Side-chain changes in a nanobody against an ArsR family regulator

The target was a DNA-binding ArsR family transcriptional regulator from Actinomycetes: MTQHTATRDTAPGAPGPEASGAARCPADGTVPGQDGQDGQEVAELSPAVHAFLKALASPARQRVMLLFARGAELTVGQVAEATGLAQPRASEQLAELRRGGILTSRKDGKTVLHRADKRASAAALAELQAYLQHCC

The starting binder was this nanobody: EVQLVESGGGLVQPGGSLTLSCAASGSTEDLNLMAWYRQAPGKKRELVAGIFRGGTAIYMDSVKGRFTISRDNAKNSVYLQMNSLRAEDTAVYYCAALSYDSSERGTFYWGQGTLVTVSS

The site spanned the target's helical residues Arg63, Leu66 and Leu67, a loop from Ala69 to Leu74, a helical stretch from Gln78 to Thr83, and strand residues Asp108 and Leu113. Numbering runs sequentially along each chain, not by an antibody scheme. Every structure and binding effect here was predicted by computation, and none was measured in a laboratory. Each mutant was made from and compared with the template, meaning the best design so far, and mutations were carried forward only where stated.

1. p.Thr107Ser, in CDR3, was predicted to be neutral. Threonine only grazed target Gln78, and serine did the same, so the missing methyl group probably had little to do at the interface.

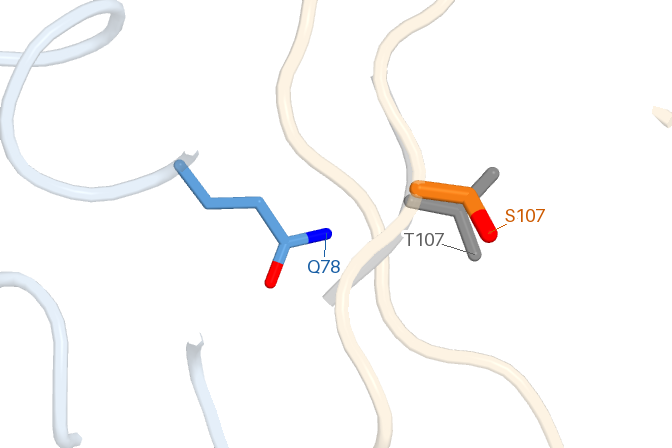
p.Thr107Ser beside target Gln78, with the old side chain gray, the new one orange and the target blue. Throughout, dashed lines are the polar contacts of just the one model drawn; a bond that most other predictions lack is treated as absent in the text.

2. p.Leu98Val with p.Thr107Arg, both in CDR3, came out far behind in the prediction. Leu98 had rested against target Leu74, while Thr107 lay at the margin near target Gln78. The mutant could not be placed reliably. Shortening the leucine may have loosened a hydrophobic contact, but the added charge could also have mattered.

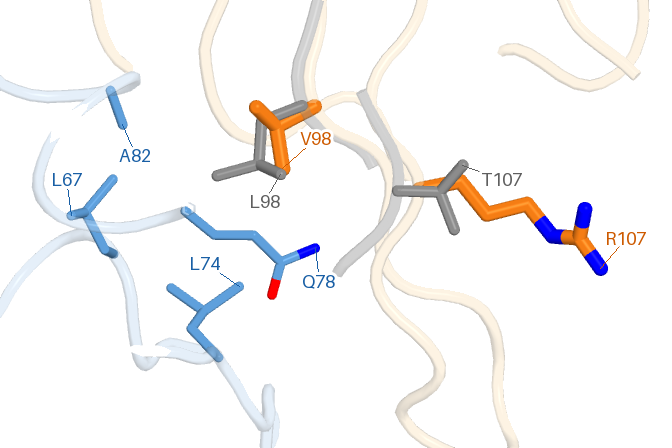
p.Leu98Val and p.Thr107Arg overlaid on the template's pose, near target Leu74 and Gln78.

3. p.Phe52Met in CDR2 with p.Phe108Trp in CDR3 was strongly disfavored by the calculation. Phe52 had covered target Leu66 and Leu67, and Phe108 had lain along target Gln78, Glu81 and Ala82. Packing on both helical stretches was thus altered at once, and no dependable complex emerged to show which change mattered.

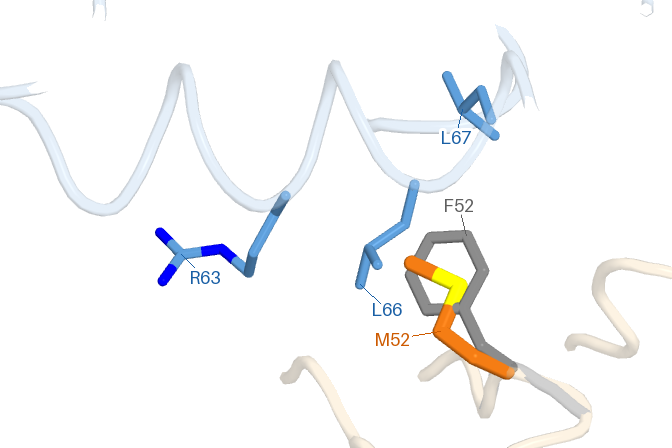
p.Phe52Met overlaid on the template's pose, near target Arg63, Leu66 and Leu67.

4. p.Leu33Val, in CDR1, was predicted to be highly deleterious. Leucine had packed against target Ala82, and with valine the binding geometry became uncertain. Valine is shorter and branches closer to the backbone, so it plausibly could not reach the small alanine side chain.

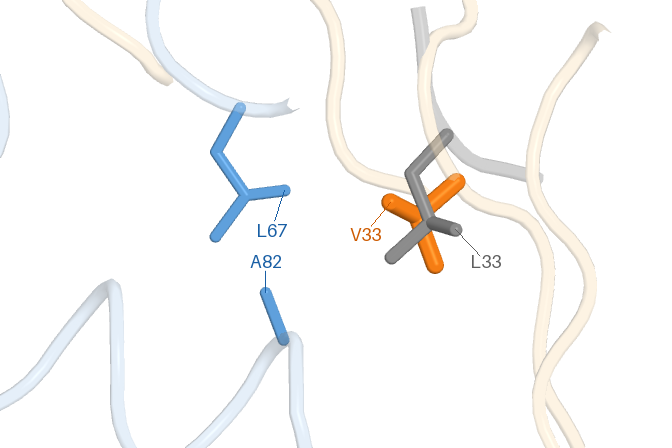
p.Leu33Val with target Leu67 and Ala82.

5. p.Phe52Met with p.Arg105Ile fell far behind in the prediction. In CDR3, Arg105 had formed a salt bridge with target Asp108 and leaned on target Leu113. Isoleucine could not supply that charge, and methionine again replaced the ring covering target Leu66 and Leu67. Without a trustworthy model, either loss remained a possible cause.

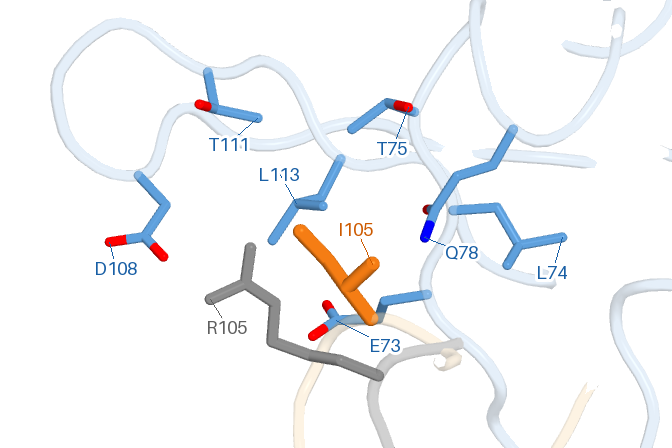
p.Arg105Ile overlaid on the template's pose, among target residues including Asp108 and Leu113.

6. p.Glu104Gly, in CDR3, came out far ahead in the prediction and became the template. Both residues made a backbone-to-backbone hydrogen bond with target Glu73. Elsewhere, binder Ile58 gained packing on target Thr83, and binder Tyr100 traded packing on target Arg70 for a hydrogen bond to the backbone of target Leu67. Glycine may have let the loop settle more comfortably, or relieved repulsion between the glutamates.

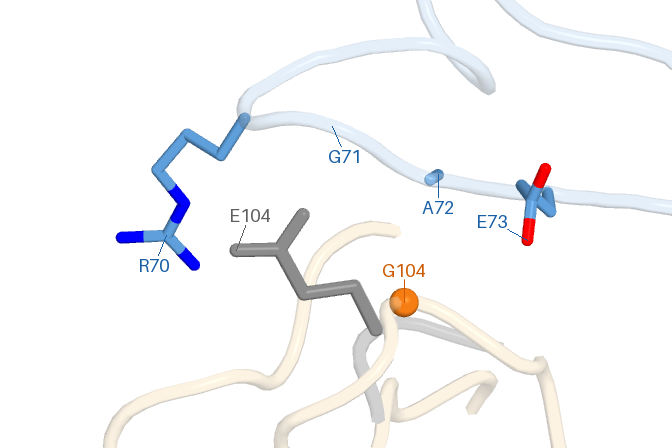
p.Glu104Gly beside target Arg70, Gly71, Ala72 and Glu73.

7. p.Leu31Ile in CDR1, with p.Arg53Gly and p.Ile58Tyr in CDR2, was favored by the calculation, and all three were carried forward. Ile31 brushed target Arg70, where leucine had made no lasting contact. Gly53 removed a positive charge from beside that same arginine. Tyr58 kept the packing on target Arg63 and exchanged contact with target Thr83 for a hydrogen bond to the backbone of target Ala82. Both reduced repulsion and the new bond were plausible contributors.

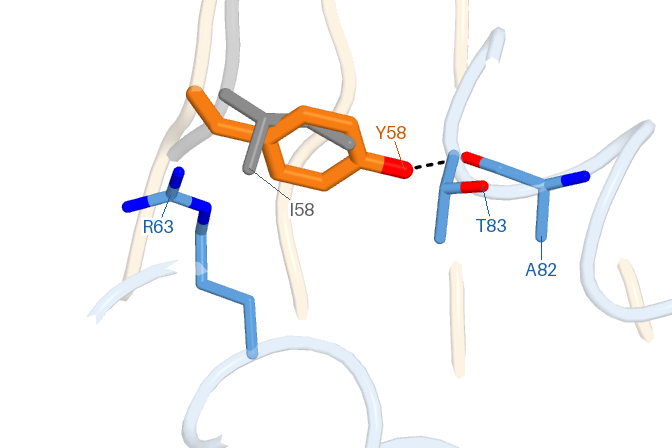
p.Ile58Tyr with target Arg63, Ala82 and Thr83.

8. p.Gly106Arg, in CDR3, was strongly disfavored by the calculation. The backbone still bonded to target Gln78, and the arginine added packing on target Leu74. However, binder Tyr100 lost its hold on target Leu67 and Ala72, and binder Asn32 shifted its hydrogen bond from the backbone of target Leu66 to that of Leu67. Making room for the long side chain apparently disturbed the surrounding interface.

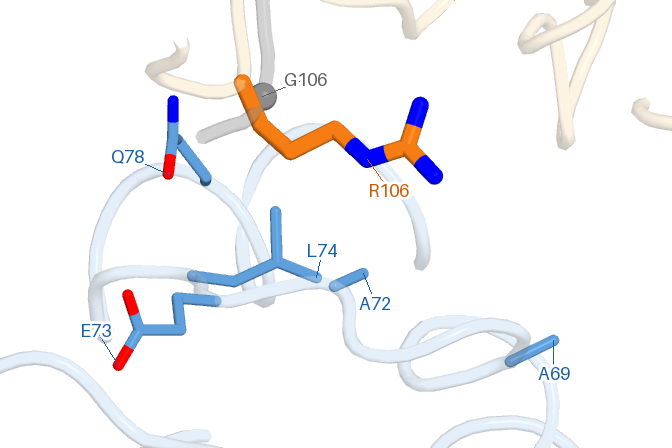
p.Gly106Arg among target residues including Ala72, Leu74 and Gln78.

9. p.Asn32Tyr, p.Thr56Phe and p.Arg105Val, one in each CDR, together came out level in the prediction. Tyr32 kept the hydrogen bond to the backbone of target Leu66 and added packing across target Leu66, Leu67, Ala69 and Arg70. Phe56 sat on target Leu66 as threonine had, while Val105 gave up target Asp108 and Leu113. The gains and losses may have cancelled.

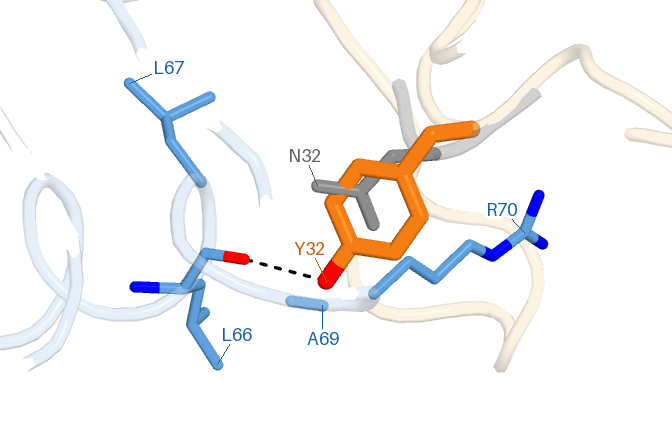
p.Asn32Tyr with target Leu66, Leu67, Ala69 and Arg70.

10. p.Thr107Leu was predicted to be neutral, and the template stood. Leucine, like threonine and serine, only skimmed target Gln78. Binder Gly106 gained a backbone hydrogen bond with target Glu73, while binder Glu29 lost one to target Arg70. Position 107 again looked peripheral.

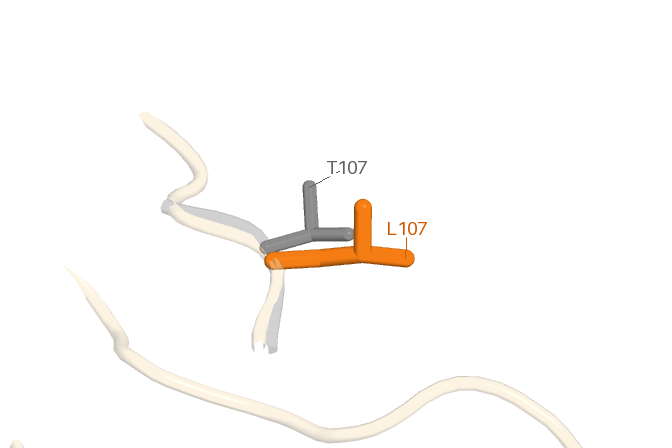
p.Thr107Leu, with no target residue near enough to be drawn.

11. p.Phe52Pro, p.Leu98Ile and p.Gly106Leu together came out far behind in the prediction. In the template, Phe52 had covered target Leu66 and Leu67, Leu98 had lightly touched target Leu67 and Leu74, and the Gly106 backbone had bonded to target Gln78. The mutant found no convincing placement. Crowding at position 106 would fit mutant 8, although proline might also have distorted CDR2.

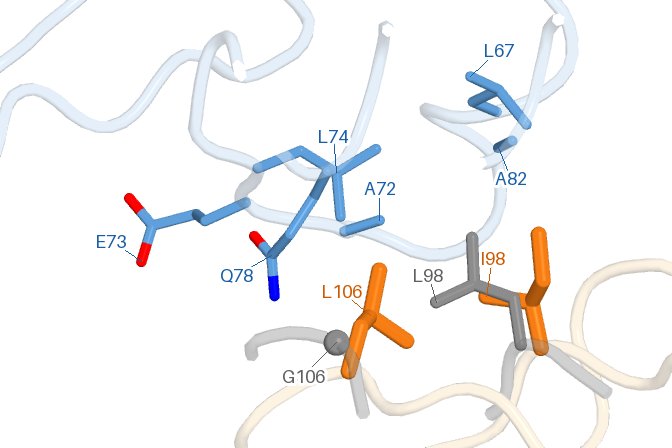
p.Gly106Leu and p.Leu98Ile among target residues including Leu67, Leu74 and Gln78.

12. p.Glu29Ser in CDR1, with p.Tyr100Phe and p.Ser103Arg in CDR3, was predicted to be deleterious. Ser29 lost the backbone hydrogen bond to target Arg70. Phe100 packed on target Ala72 and Leu74 but, lacking a hydroxyl, no longer bonded to the backbone of target Leu67. Position 103 stayed marginal, near target Glu73. The lost bonds offered a likely explanation, though no mutation was isolated.

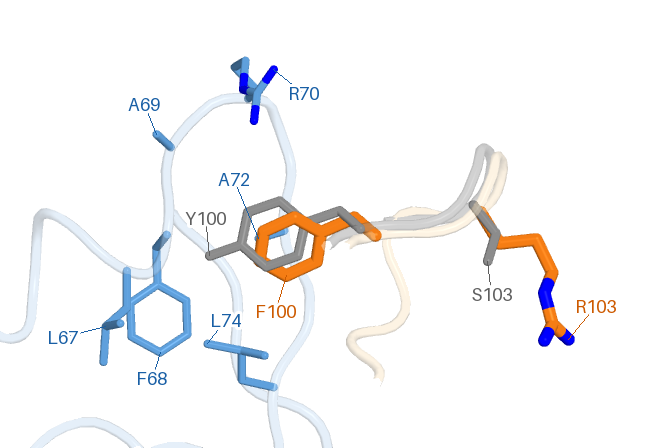
p.Tyr100Phe and p.Ser103Arg with target residues including Leu67, Ala72 and Leu74.

13. p.Asp30Gly in CDR1 with p.Phe52Val in CDR2 was predicted to be beneficial, and this mutant became the template. Asp30, originally salt-bridged to target Arg70, had by now only a glancing contact with it, whereas Gly30 bonded to it through the backbone. Val52 kept target Leu66 but released Leu67, and binder Tyr58 gained packing on target Leu66. A more pliable CDR1, more room for the tyrosine, or both may have helped.

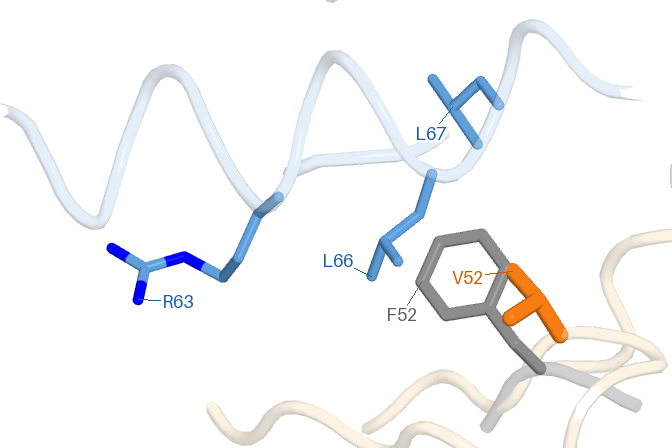
p.Phe52Val with target Arg63, Leu66 and Leu67.

14. p.Val52Trp came out behind in the prediction. Tryptophan reached target Arg63 and Leu67 as well as Leu66, but binder Tyr58 lost its packing on target Leu66, and binder Leu98 came away from target Leu74. The large ring seemed to win its own contacts at the expense of other side chains.

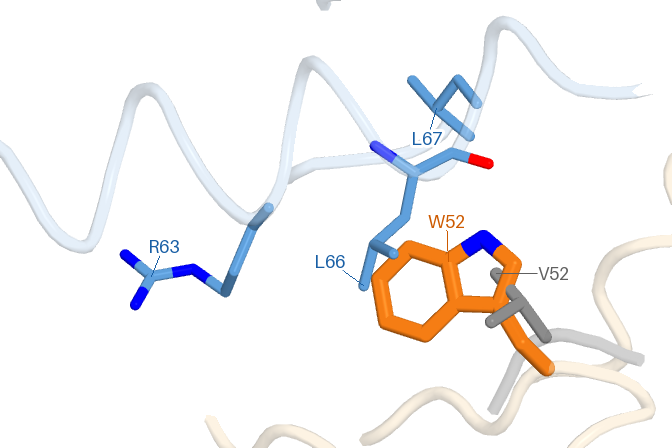
p.Val52Trp with target Arg63, Leu66 and Leu67.

15. p.Gly30Ser, p.Tyr100Phe and p.Gly106Ala were together strongly disfavored by the calculation. Ser30 lost the hydrogen bond to target Arg70, and Phe100 the one to target Leu67. Ala106 retained its backbone bond to target Gln78, but binder Asn32 and Tyr58 lost their contacts with target Leu66. The pattern echoed mutants 8 and 12, without showing each mutation's share.

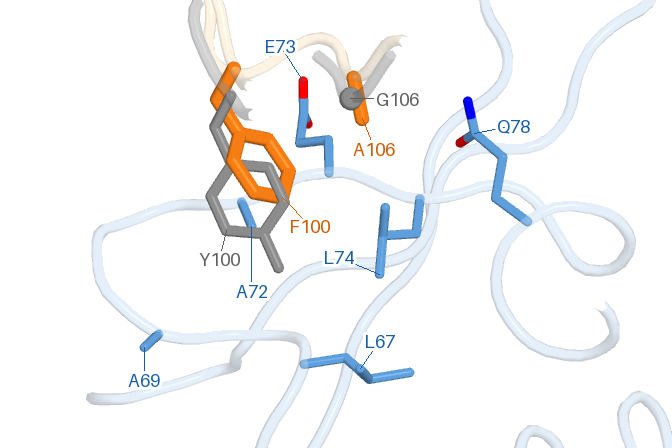
p.Tyr100Phe and p.Gly106Ala with target residues including Leu67, Ala72, Leu74 and Gln78.

16. p.Glu29Asp, p.Leu33Glu and p.Tyr100Asp were jointly predicted to be highly deleterious. The Glu29 backbone had bonded to target Arg70, Leu33 had met target Ala82, and Tyr100 had engaged target Leu67, Ala72 and Leu74. No reliable complex was obtained. Carboxylates are costly to strip of water, so they probably suited these nonpolar surfaces poorly.

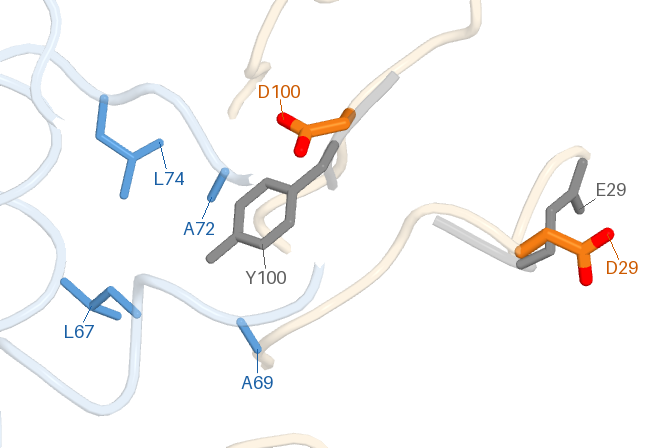
p.Tyr100Asp and p.Glu29Asp overlaid on the template's pose, near target Leu67, Ala69, Ala72 and Leu74.

17. p.Tyr58Phe, p.Arg105Phe and p.Thr107Val together landed far behind in the prediction. Phe58 kept target Arg63 but lost the packing on target Leu66 and the hydrogen bond to target Ala82. Phe105 kept target Leu113 but could not form the salt bridge with target Asp108, and Val107 still only grazed target Gln78. The CDR1 backbone bonds from positions 29 and 30 to target Arg70 also disappeared. Plain rings apparently could not replace the polar groups, though the separate costs were unknown.

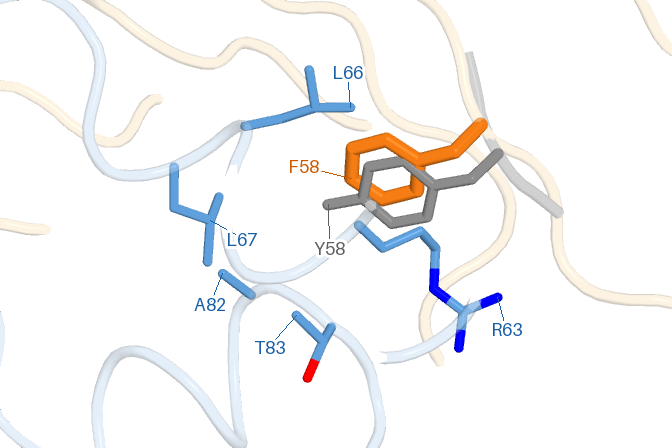
p.Tyr58Phe with target residues including Arg63, Leu66 and Ala82.

The best design overall was mutant 13, which came out far ahead of the start in the prediction and had a confidently modelled interface. It carried p.Asp30Gly, p.Leu31Ile, p.Phe52Val, p.Arg53Gly, p.Ile58Tyr and p.Glu104Gly.

Its sequence was: EVQLVESGGGLVQPGGSLTLSCAASGSTEGINLMAWYRQAPGKKRELVAGIVGGGTAYYMDSVKGRFTISRDNAKNSVYLQMNSLRAEDTAVYYCAALSYDSSGRGTFYWGQGTLVTVSS

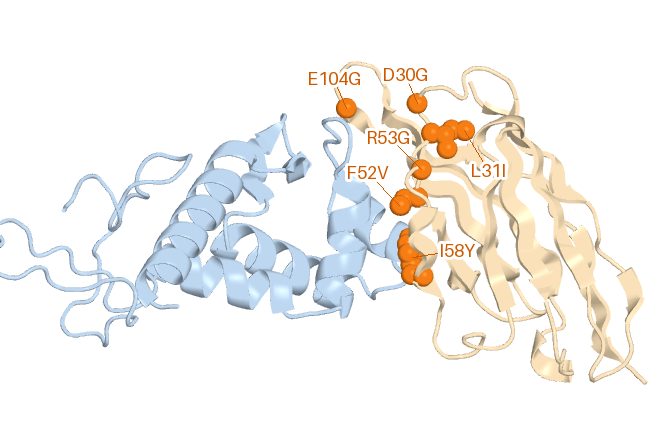
The final complex, with the target pale blue, the binder pale orange and side chains differing from the start as orange spheres.

What, then, did this target want from a binder? The predictions favored hydrophobic side chains of fitting size: Leu33 on target Ala82, Val52 on target Leu66, Leu98 on target Leu74, and Phe108 along target Gln78, Glu81 and Ala82. Framework Tyr37, Leu47 and Trp110 completed that surface around target Glu81 to Gly84, although they were never varied.

They also favored side chains that combined packing with a polar bond: Tyr58 and Tyr100 reaching the target backbone, and Arg105 pairing with target Asp108. That evidence came from combined mutations, and the arginine was dispensable in one combination. Where the binder's backbone did the bonding, glycine was preferred, clearly at positions 104 and 106 and more tentatively at 30. Position 107 tolerated serine, threonine or leucine.

The calculations argued against shortening Leu33 or adding bulk at binder positions 52 and 106, and less directly against acids at 33 and 100 or a positive charge beside target Arg70. Extra contacts from a larger side chain brought no predicted benefit when other parts of the binder lost theirs.